# Mutations in a minibinder against a Tsi6 domain-containing protein

The starting design was a 63-residue minibinder with two helices, which lay against a largely helical face of a Tsi6 domain-containing protein from Gammaproteobacteria.

Target: MSQEALKLAVCERALLLLQAQPNAFIVPIYTSVEAQLHWLIDYFSGKETDMKRLHTLTFGHYAVRELSPRYGELYAGLNAAFYVAEKTREGVKVDVSLLEDFLATRV

Starting design: PSPEQIDIAVIIKFAIAMVERYERIVAQAKADGDLEALEDAEELLRDYKRLLREFLEKQAALQ

The predicted pose of the binder on its target:
């Protein structure tokens, strides 16, 4: 699987996990996290070409600070998406086998 | 590996990336003499190092 296709799939999974939350509308950071994931999906799908926002994403920090200490599916998904965004910002490849395993276990 | 083991590994990858990022930000803030940026970056670096340690411990407990 190409790096870009894998990164897109990870971000799409994180968005699905976010949208599946039963009380998503009362999470204080929901709108910001959703917007940032949509931007990443546009970026990795080629609809967005300006990489400026890769340098200003914040949703990984929100995940650490605001979400429960229990590591649920959403927490892992947000961490995966921010990890791929950070590696893309650095120009470094992601761990393909780990991310393929992550995607396979959440079908 | 179990879904839990895969989730923990992903969280560890994220934490490692954030530790590396904030180590660079700390180094840059020191070079610039920017004391406010240094204080902010050091706080986040401590937070991400704690996260990494906690999840490495969780990973070990599952093996």
């Amino acid at each position: 699987m190409s790096q870009e296709a894998l990164k897109l799939a990870v971000c799409e999974r994180a968005l699905l996990l976010l949208q599946a939350q039963p009380n998503a509308f009362i999470v204080p950071i929901y709108t910001s996290v959703e917007a940032q994931l949509h931007w990443l999906i546009d970026y990795f799908s080629g609809k967005e070409t300006d990489m400026k926002r890769l340098h200003t994403l914040t949703f990984g920090h929100y995940a650490v600070r605001e979400l429960s200490p229990r590591y649920g599916e959403l927490y892992a998904g947000l961490n995966a998406a921010f990890y791929v965004a950070e590696k893309t910002r650095e120009g470094v490849k992601v761990d393909v086998s780990l991310l393929e395993d992550f995607l396979a276990t959440r079908v | 590996p179990s879904p839990e083991q895969i989730d923990i590994a992903v969280i560890i990858k994220f934490a490692i990336a954030m530790v590396e990022r904030y180590e660079r930000i700390v180094a840059q803030a020191k070079a610039d003499g920017d004391l406010e940026a240094l204080e902010d970056a050091e706080e986040l670096l401590r937070d991400y190092k704690r996260l990494l340690r906690e999840f490495l411990e969780k990973q070990a407990a599952l093996q």

The first helix supplied most of the interface. Binder I6, V10, I11, F14 and M18 formed a hydrophobic stripe, while R21 and R24 paired with target E86 and E90. From the second helix, binder Y48 reached target H61 and V64. All structures and outcomes here were computed, and none was measured. Below, residues belong to the binder unless marked as the target's.

1. D7→E + F14→H ranked far worse than the starting design, the initial running best. No reliable pose emerged. D7 had formed a salt bridge with target R106, and F14 had rested among target G60, V64, N79 and F82, a mostly nonpolar site that may suit histidine poorly.

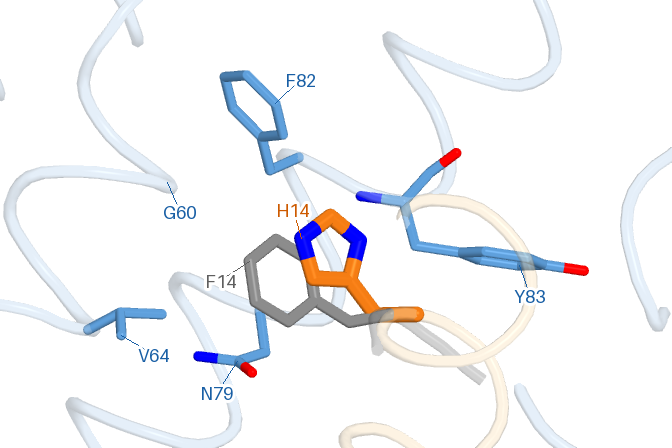
F14→H, overlaid on the earlier pose near target G60, V64, N79 and F82, with the old side chain gray, the new one orange and target residues blue. Only one of the repeated predictions is pictured each time, with dashes for its possible hydrogen bonds; the text follows the consensus of the predictions, so the two can differ.

2. P3→D + K13→F + Y22→L had a strongly negative predicted effect, and the binder could not be placed with confidence. P3 had been peripheral, but phenylalanine could not replace the K13 salt bridge to target D95, and leucine removed the ring lying against target H61.

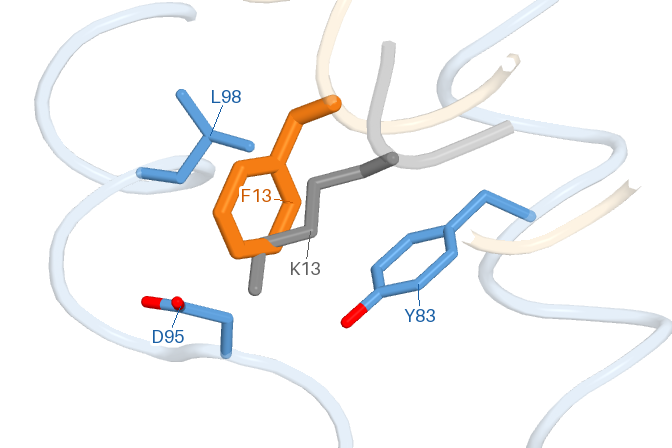
K13→F beside target Y83, D95 and L98.

3. V10→F + E20→F + Y22→Q was predicted to destabilize the complex severely, leaving its geometry uncertain. V10 had fitted against target A80, L98 and F102, where a phenyl ring may be too bulky. E20 had only grazed target K87, while Y22 had leaned on target H61.

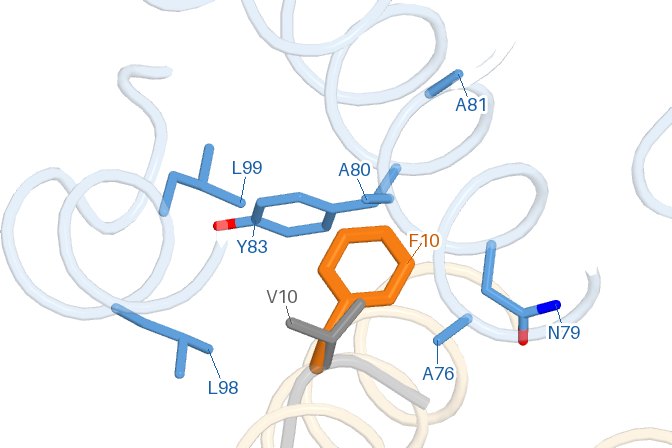
V10→F, overlaid on the earlier pose near target A76, A80 and L98.

4. V10→R + F14→I + Y22→N ranked far worse. The binder shifted: R10 lay by target D101 and A104, I14 moved to target A76 and L98, and N22 lost target H61. The cost of burying a charge in the valine's site could explain the displacement.

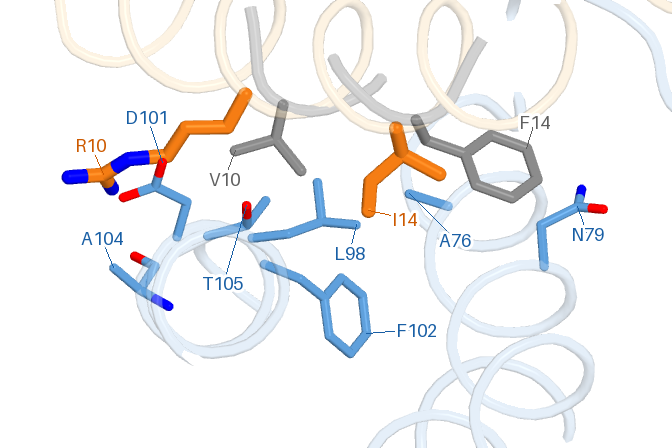
F14→I and V10→R near target A76, L98, D101 and A104, with the old binder overlaid on the new pose.

5. For I6→T + F14→Y, the predicted effect was large and negative. Y14 kept the ring's contacts and added a hydrogen bond to the backbone of target G60. T6 hydrogen-bonded to target T105 but lost target F102, and A9 left target L98. The new polar bonds apparently did not repay the lost packing.

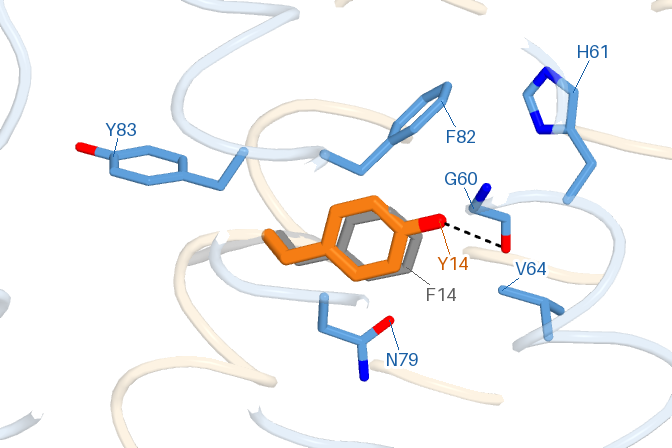
F14→Y among target G60, V64, N79 and F82.

6. E4→M + V10→A + R21→D ranked far worse. In a shifted pose, M4 lacked the former hydrogen bond to target Y71, and A10 only brushed target A76, probably too small to anchor the helix. The charge reversal at position 21 exchanged a salt bridge with target E86 for one with target K87, close to the like charge of target E90.

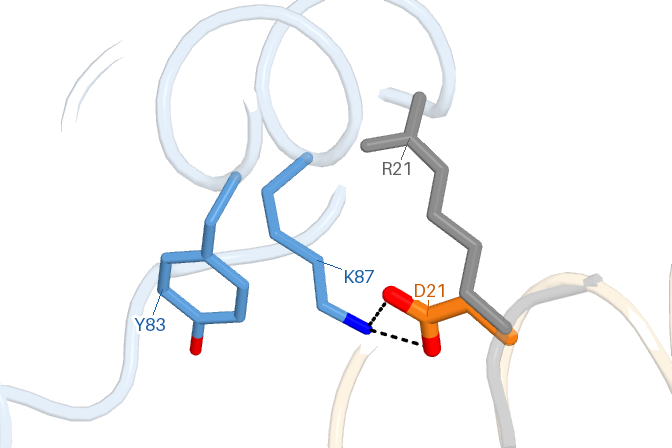
R21→D near target Y83 and K87, with the old binder overlaid on the new pose.

7. A9→S + V10→A + M18→I was predicted to destabilize the complex greatly, and no dependable arrangement was found. A9 and V10 had both touched target L98, and M18 had reached target F82 and E86. Together, the mutations plausibly thinned the hydrophobic stripe.

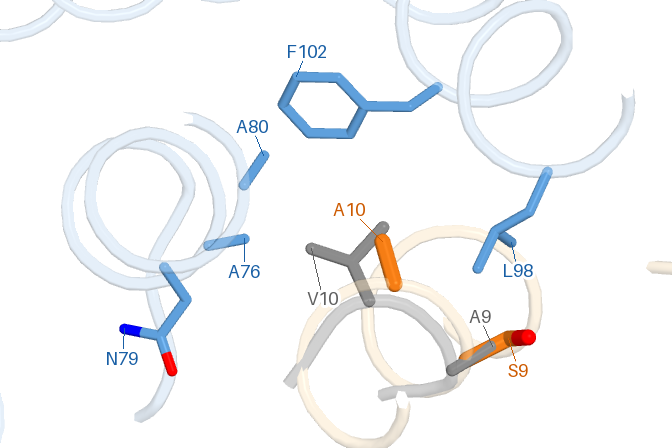
V10→A and A9→S, overlaid on the earlier pose near target A80, L98 and F102.

8. Q5→E + I6→V + F55→W ranked about level with the running best and was not kept. Position 5 stayed off the interface, V6 retained target D101 and F102, and the ring at position 55 moved from target Y71 to target P69 and Y75. A smaller nonpolar residue thus seemed acceptable at position 6.

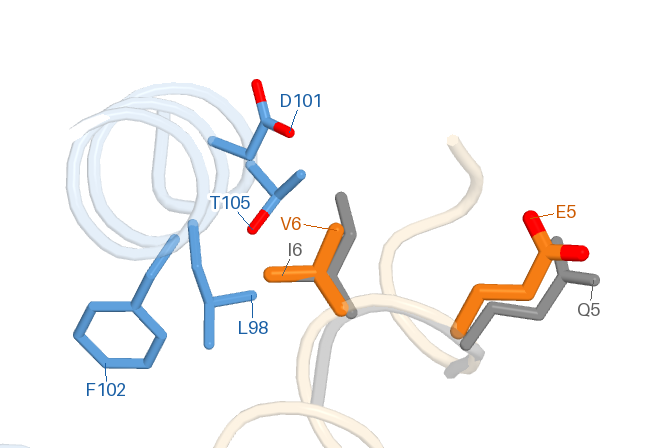
I6→V and Q5→E, with target D101, F102 and T105.

9. E20→F + Y48→L + L51→F had a strongly negative predicted effect and gave no trustworthy pose. Y48 had packed against target H61 and V64 and hydrogen-bonded to the histidine, which a leucine side chain cannot do. E20 and L51 had made only glancing contacts, although their replacements may also have contributed.

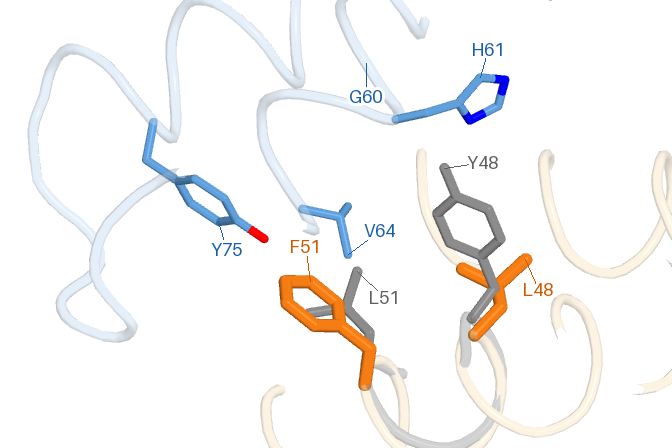
Y48→L and L51→F, overlaid on the earlier pose near target H61, V64 and Y75.

10. D7→S + I8→L ranked far worse. Serine gave up the salt bridge to target R106 and scarcely reached target A76, while L8 lost target Y71. A new contact between L51 and target V64 apparently did not compensate.

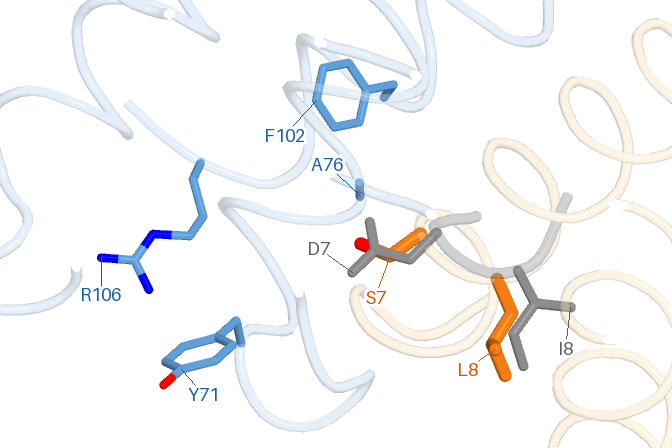
D7→S and I8→L near target Y71, A76 and R106.

11. D7→Y + I11→N ranked better and became the running best. Y7 gave up the salt bridge but spread across target G72, E73, A76, F102 and T105. N11 packed less widely than isoleucine, staying on target Y75 and hydrogen-bonding to target N79. Broad aromatic packing, the new polar bond or both could account for the gain.

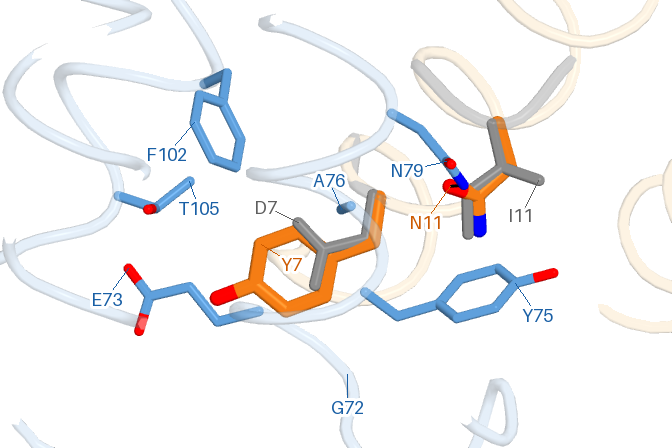
D7→Y and I11→N among target E73, Y75, A76, N79 and F102.

12. The predicted effect of V10→I + N11→I + F14→Y was negative relative to the new running best. I10 occupied much the same site as valine, and Y14 again bonded to the backbone of target G60. Restoring I11 removed the hydrogen bond to target N79. That loss, or the cost of burying the Y14 hydroxyl, may have been responsible.

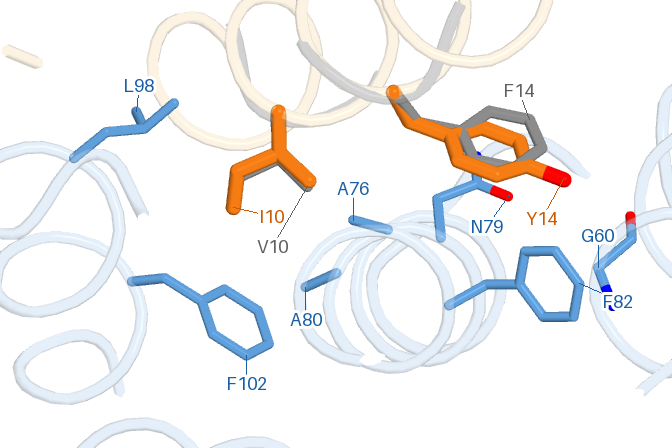
F14→Y and V10→I near target G60, N79, A80 and L98.

13. F14→L + Y48→E was predicted to destabilize the complex markedly. L14 lost target G60, V64 and F82, settling against target N79, A80 and Y83. E48 hydrogen-bonded to target Y75 and no longer covered target H61 and V64. Removing both rings probably left this patch underfilled.

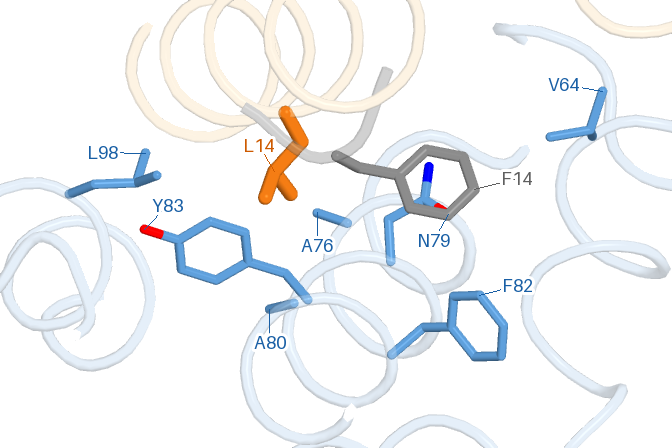
F14→L among target V64, N79, F82 and Y83.

14. K13→A + E43→D + F55→N had a positive predicted effect, and all three mutations joined the running best. A13 kept target Y83 but lost target D95 and L98, D43 just grazed target R65, and N55 left target Y75. Y7 gained a hydrogen bond to target E73, while F14 traded target G60 and V64 for target Y83. The helix may have seated more comfortably, but the contacts did not clearly explain the gain.

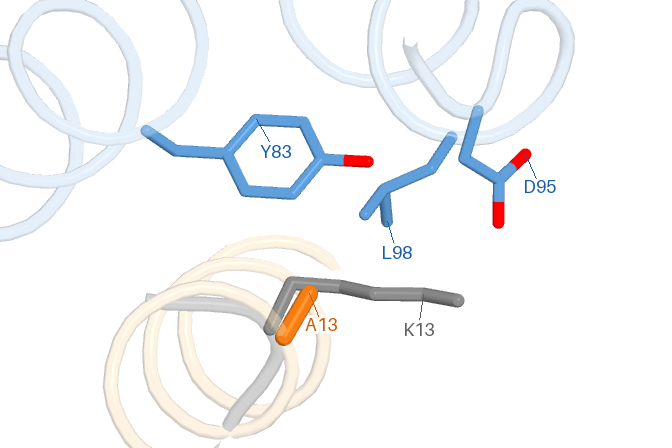
K13→A beside target Y83, D95 and L98.

15. M18→V + R21→P ranked far worse than that design. The shorter V18 held target F82 but not target E86, and P21 lost the salt bridge to the same glutamate. Proline also lacks the backbone amide hydrogen that a helix uses, so it may have strained the fold.

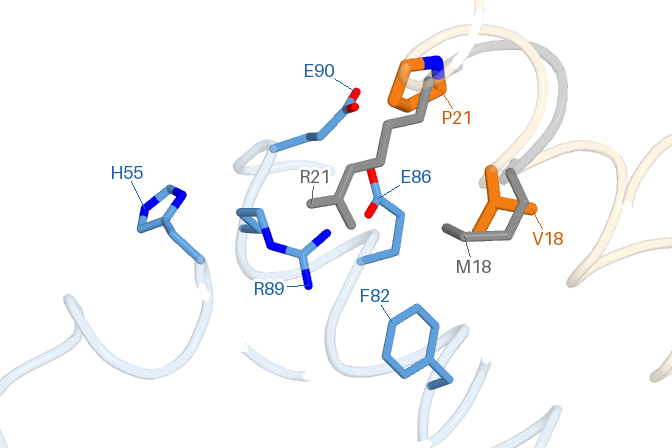
R21→P and M18→V near target F82, E86, R89 and E90.

16. V10→I + L44→F left the ranking essentially unchanged and was not adopted. I10 met the same target residues as valine, and F44, like leucine, lay against target H61 and R65. Both sites appeared to accept the extra bulk without rewarding it.

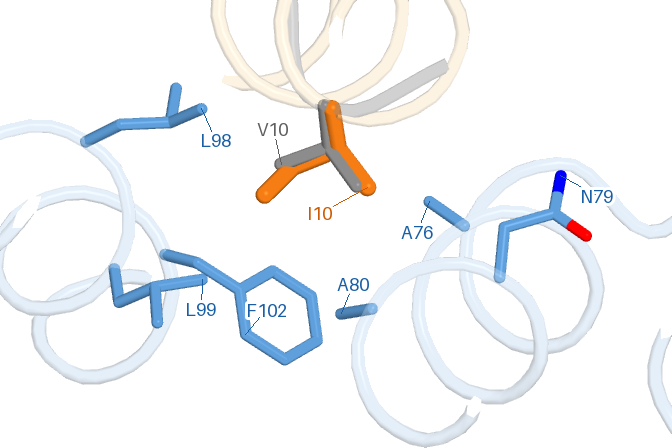
V10→I among target A76, A80, L98 and F102.

17. P1→M + P3→K was predicted to be about neutral, so the running best stood. M1 made no lasting contact, and K3 rested on target T105, which proline had only skimmed. The binder's N-terminus seemed to contribute little.

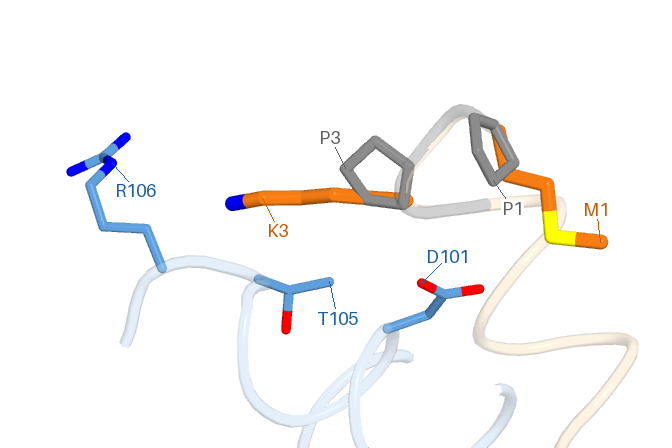
P3→K and P1→M near target D101, T105 and R106.

18. P3→K + V10→I + L44→F ranked alongside the running best without replacing it. The three side chains repeated their contacts from candidates 16 and 17. F14 regained target G60, while Y7 lost target T105 and Y48 lost its bond to the backbone of target H61, changes that may have cancelled out.

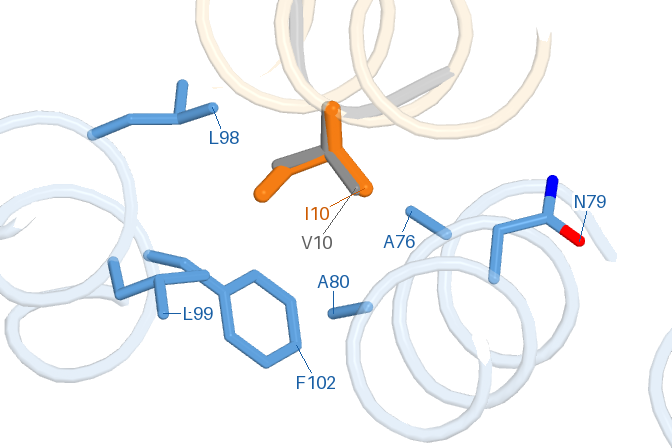
V10→I beside target N79, A80, L98 and F102.

19. A31→S + L44→F had no appreciable predicted effect and was not retained. Position 31 stayed clear of the target, and F44 again lay on target H61 and R65, suggesting that leucine was sufficient there.

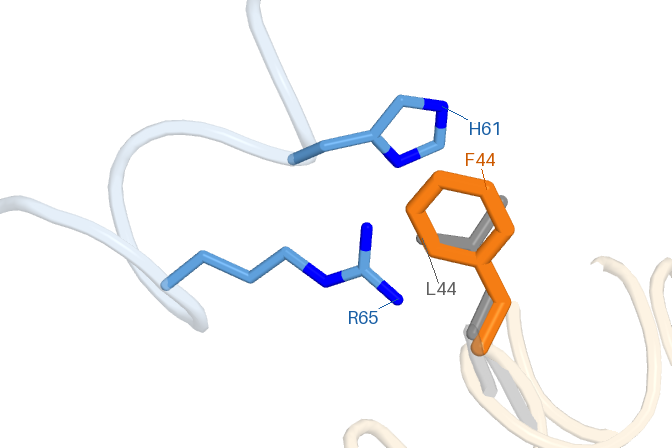
L44→F against target H61 and R65.

The best design overall was candidate 14, carrying D7→Y + I11→N + K13→A + E43→D + F55→N. It ranked better than the start, and its interface was predicted with confidence.

Final design: PSPEQIYIAVNIAFAIAMVERYERIVAQAKADGDLEALEDAEDLLRDYKRLLRENLEKQAALQ

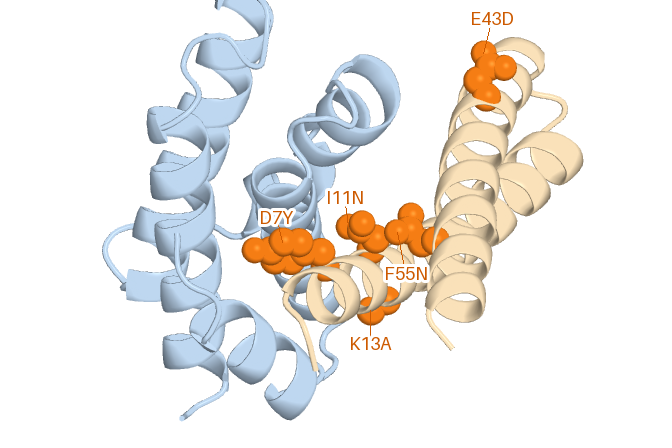
The final complex, with the target pale blue, the binder pale orange and side chains that differ from the start as orange spheres.

Against this target, the predictions favored an intact first helix with a hydrophobic stripe and well-placed polar partners. Position 6 took isoleucine or valine against target F102, and position 10 took the same pair against target A80 and L98. Phenylalanine at 14 and methionine at 18 covered target F82. Tyrosine at 7, over target E73, A76 and F102, was favored together with asparagine at 11, bonded to target N79. Alanine sufficed at 13, and arginines at 21 and 24 matched target E86 and E90. Around target H61, V64 and R65, the preferred design used tyrosines at 22 and 48, nonpolar residues at 44 and 51, and an aspartate at 47 paired with the arginine.

The predictions disfavored candidates with alanine, phenylalanine or arginine at 10, threonine at 6, or serine or glutamate at 7, as well as every replacement tried for F14, M18, R21, Y22 or Y48. Because the mutations always came in combination, these preferences for single positions remain inferences.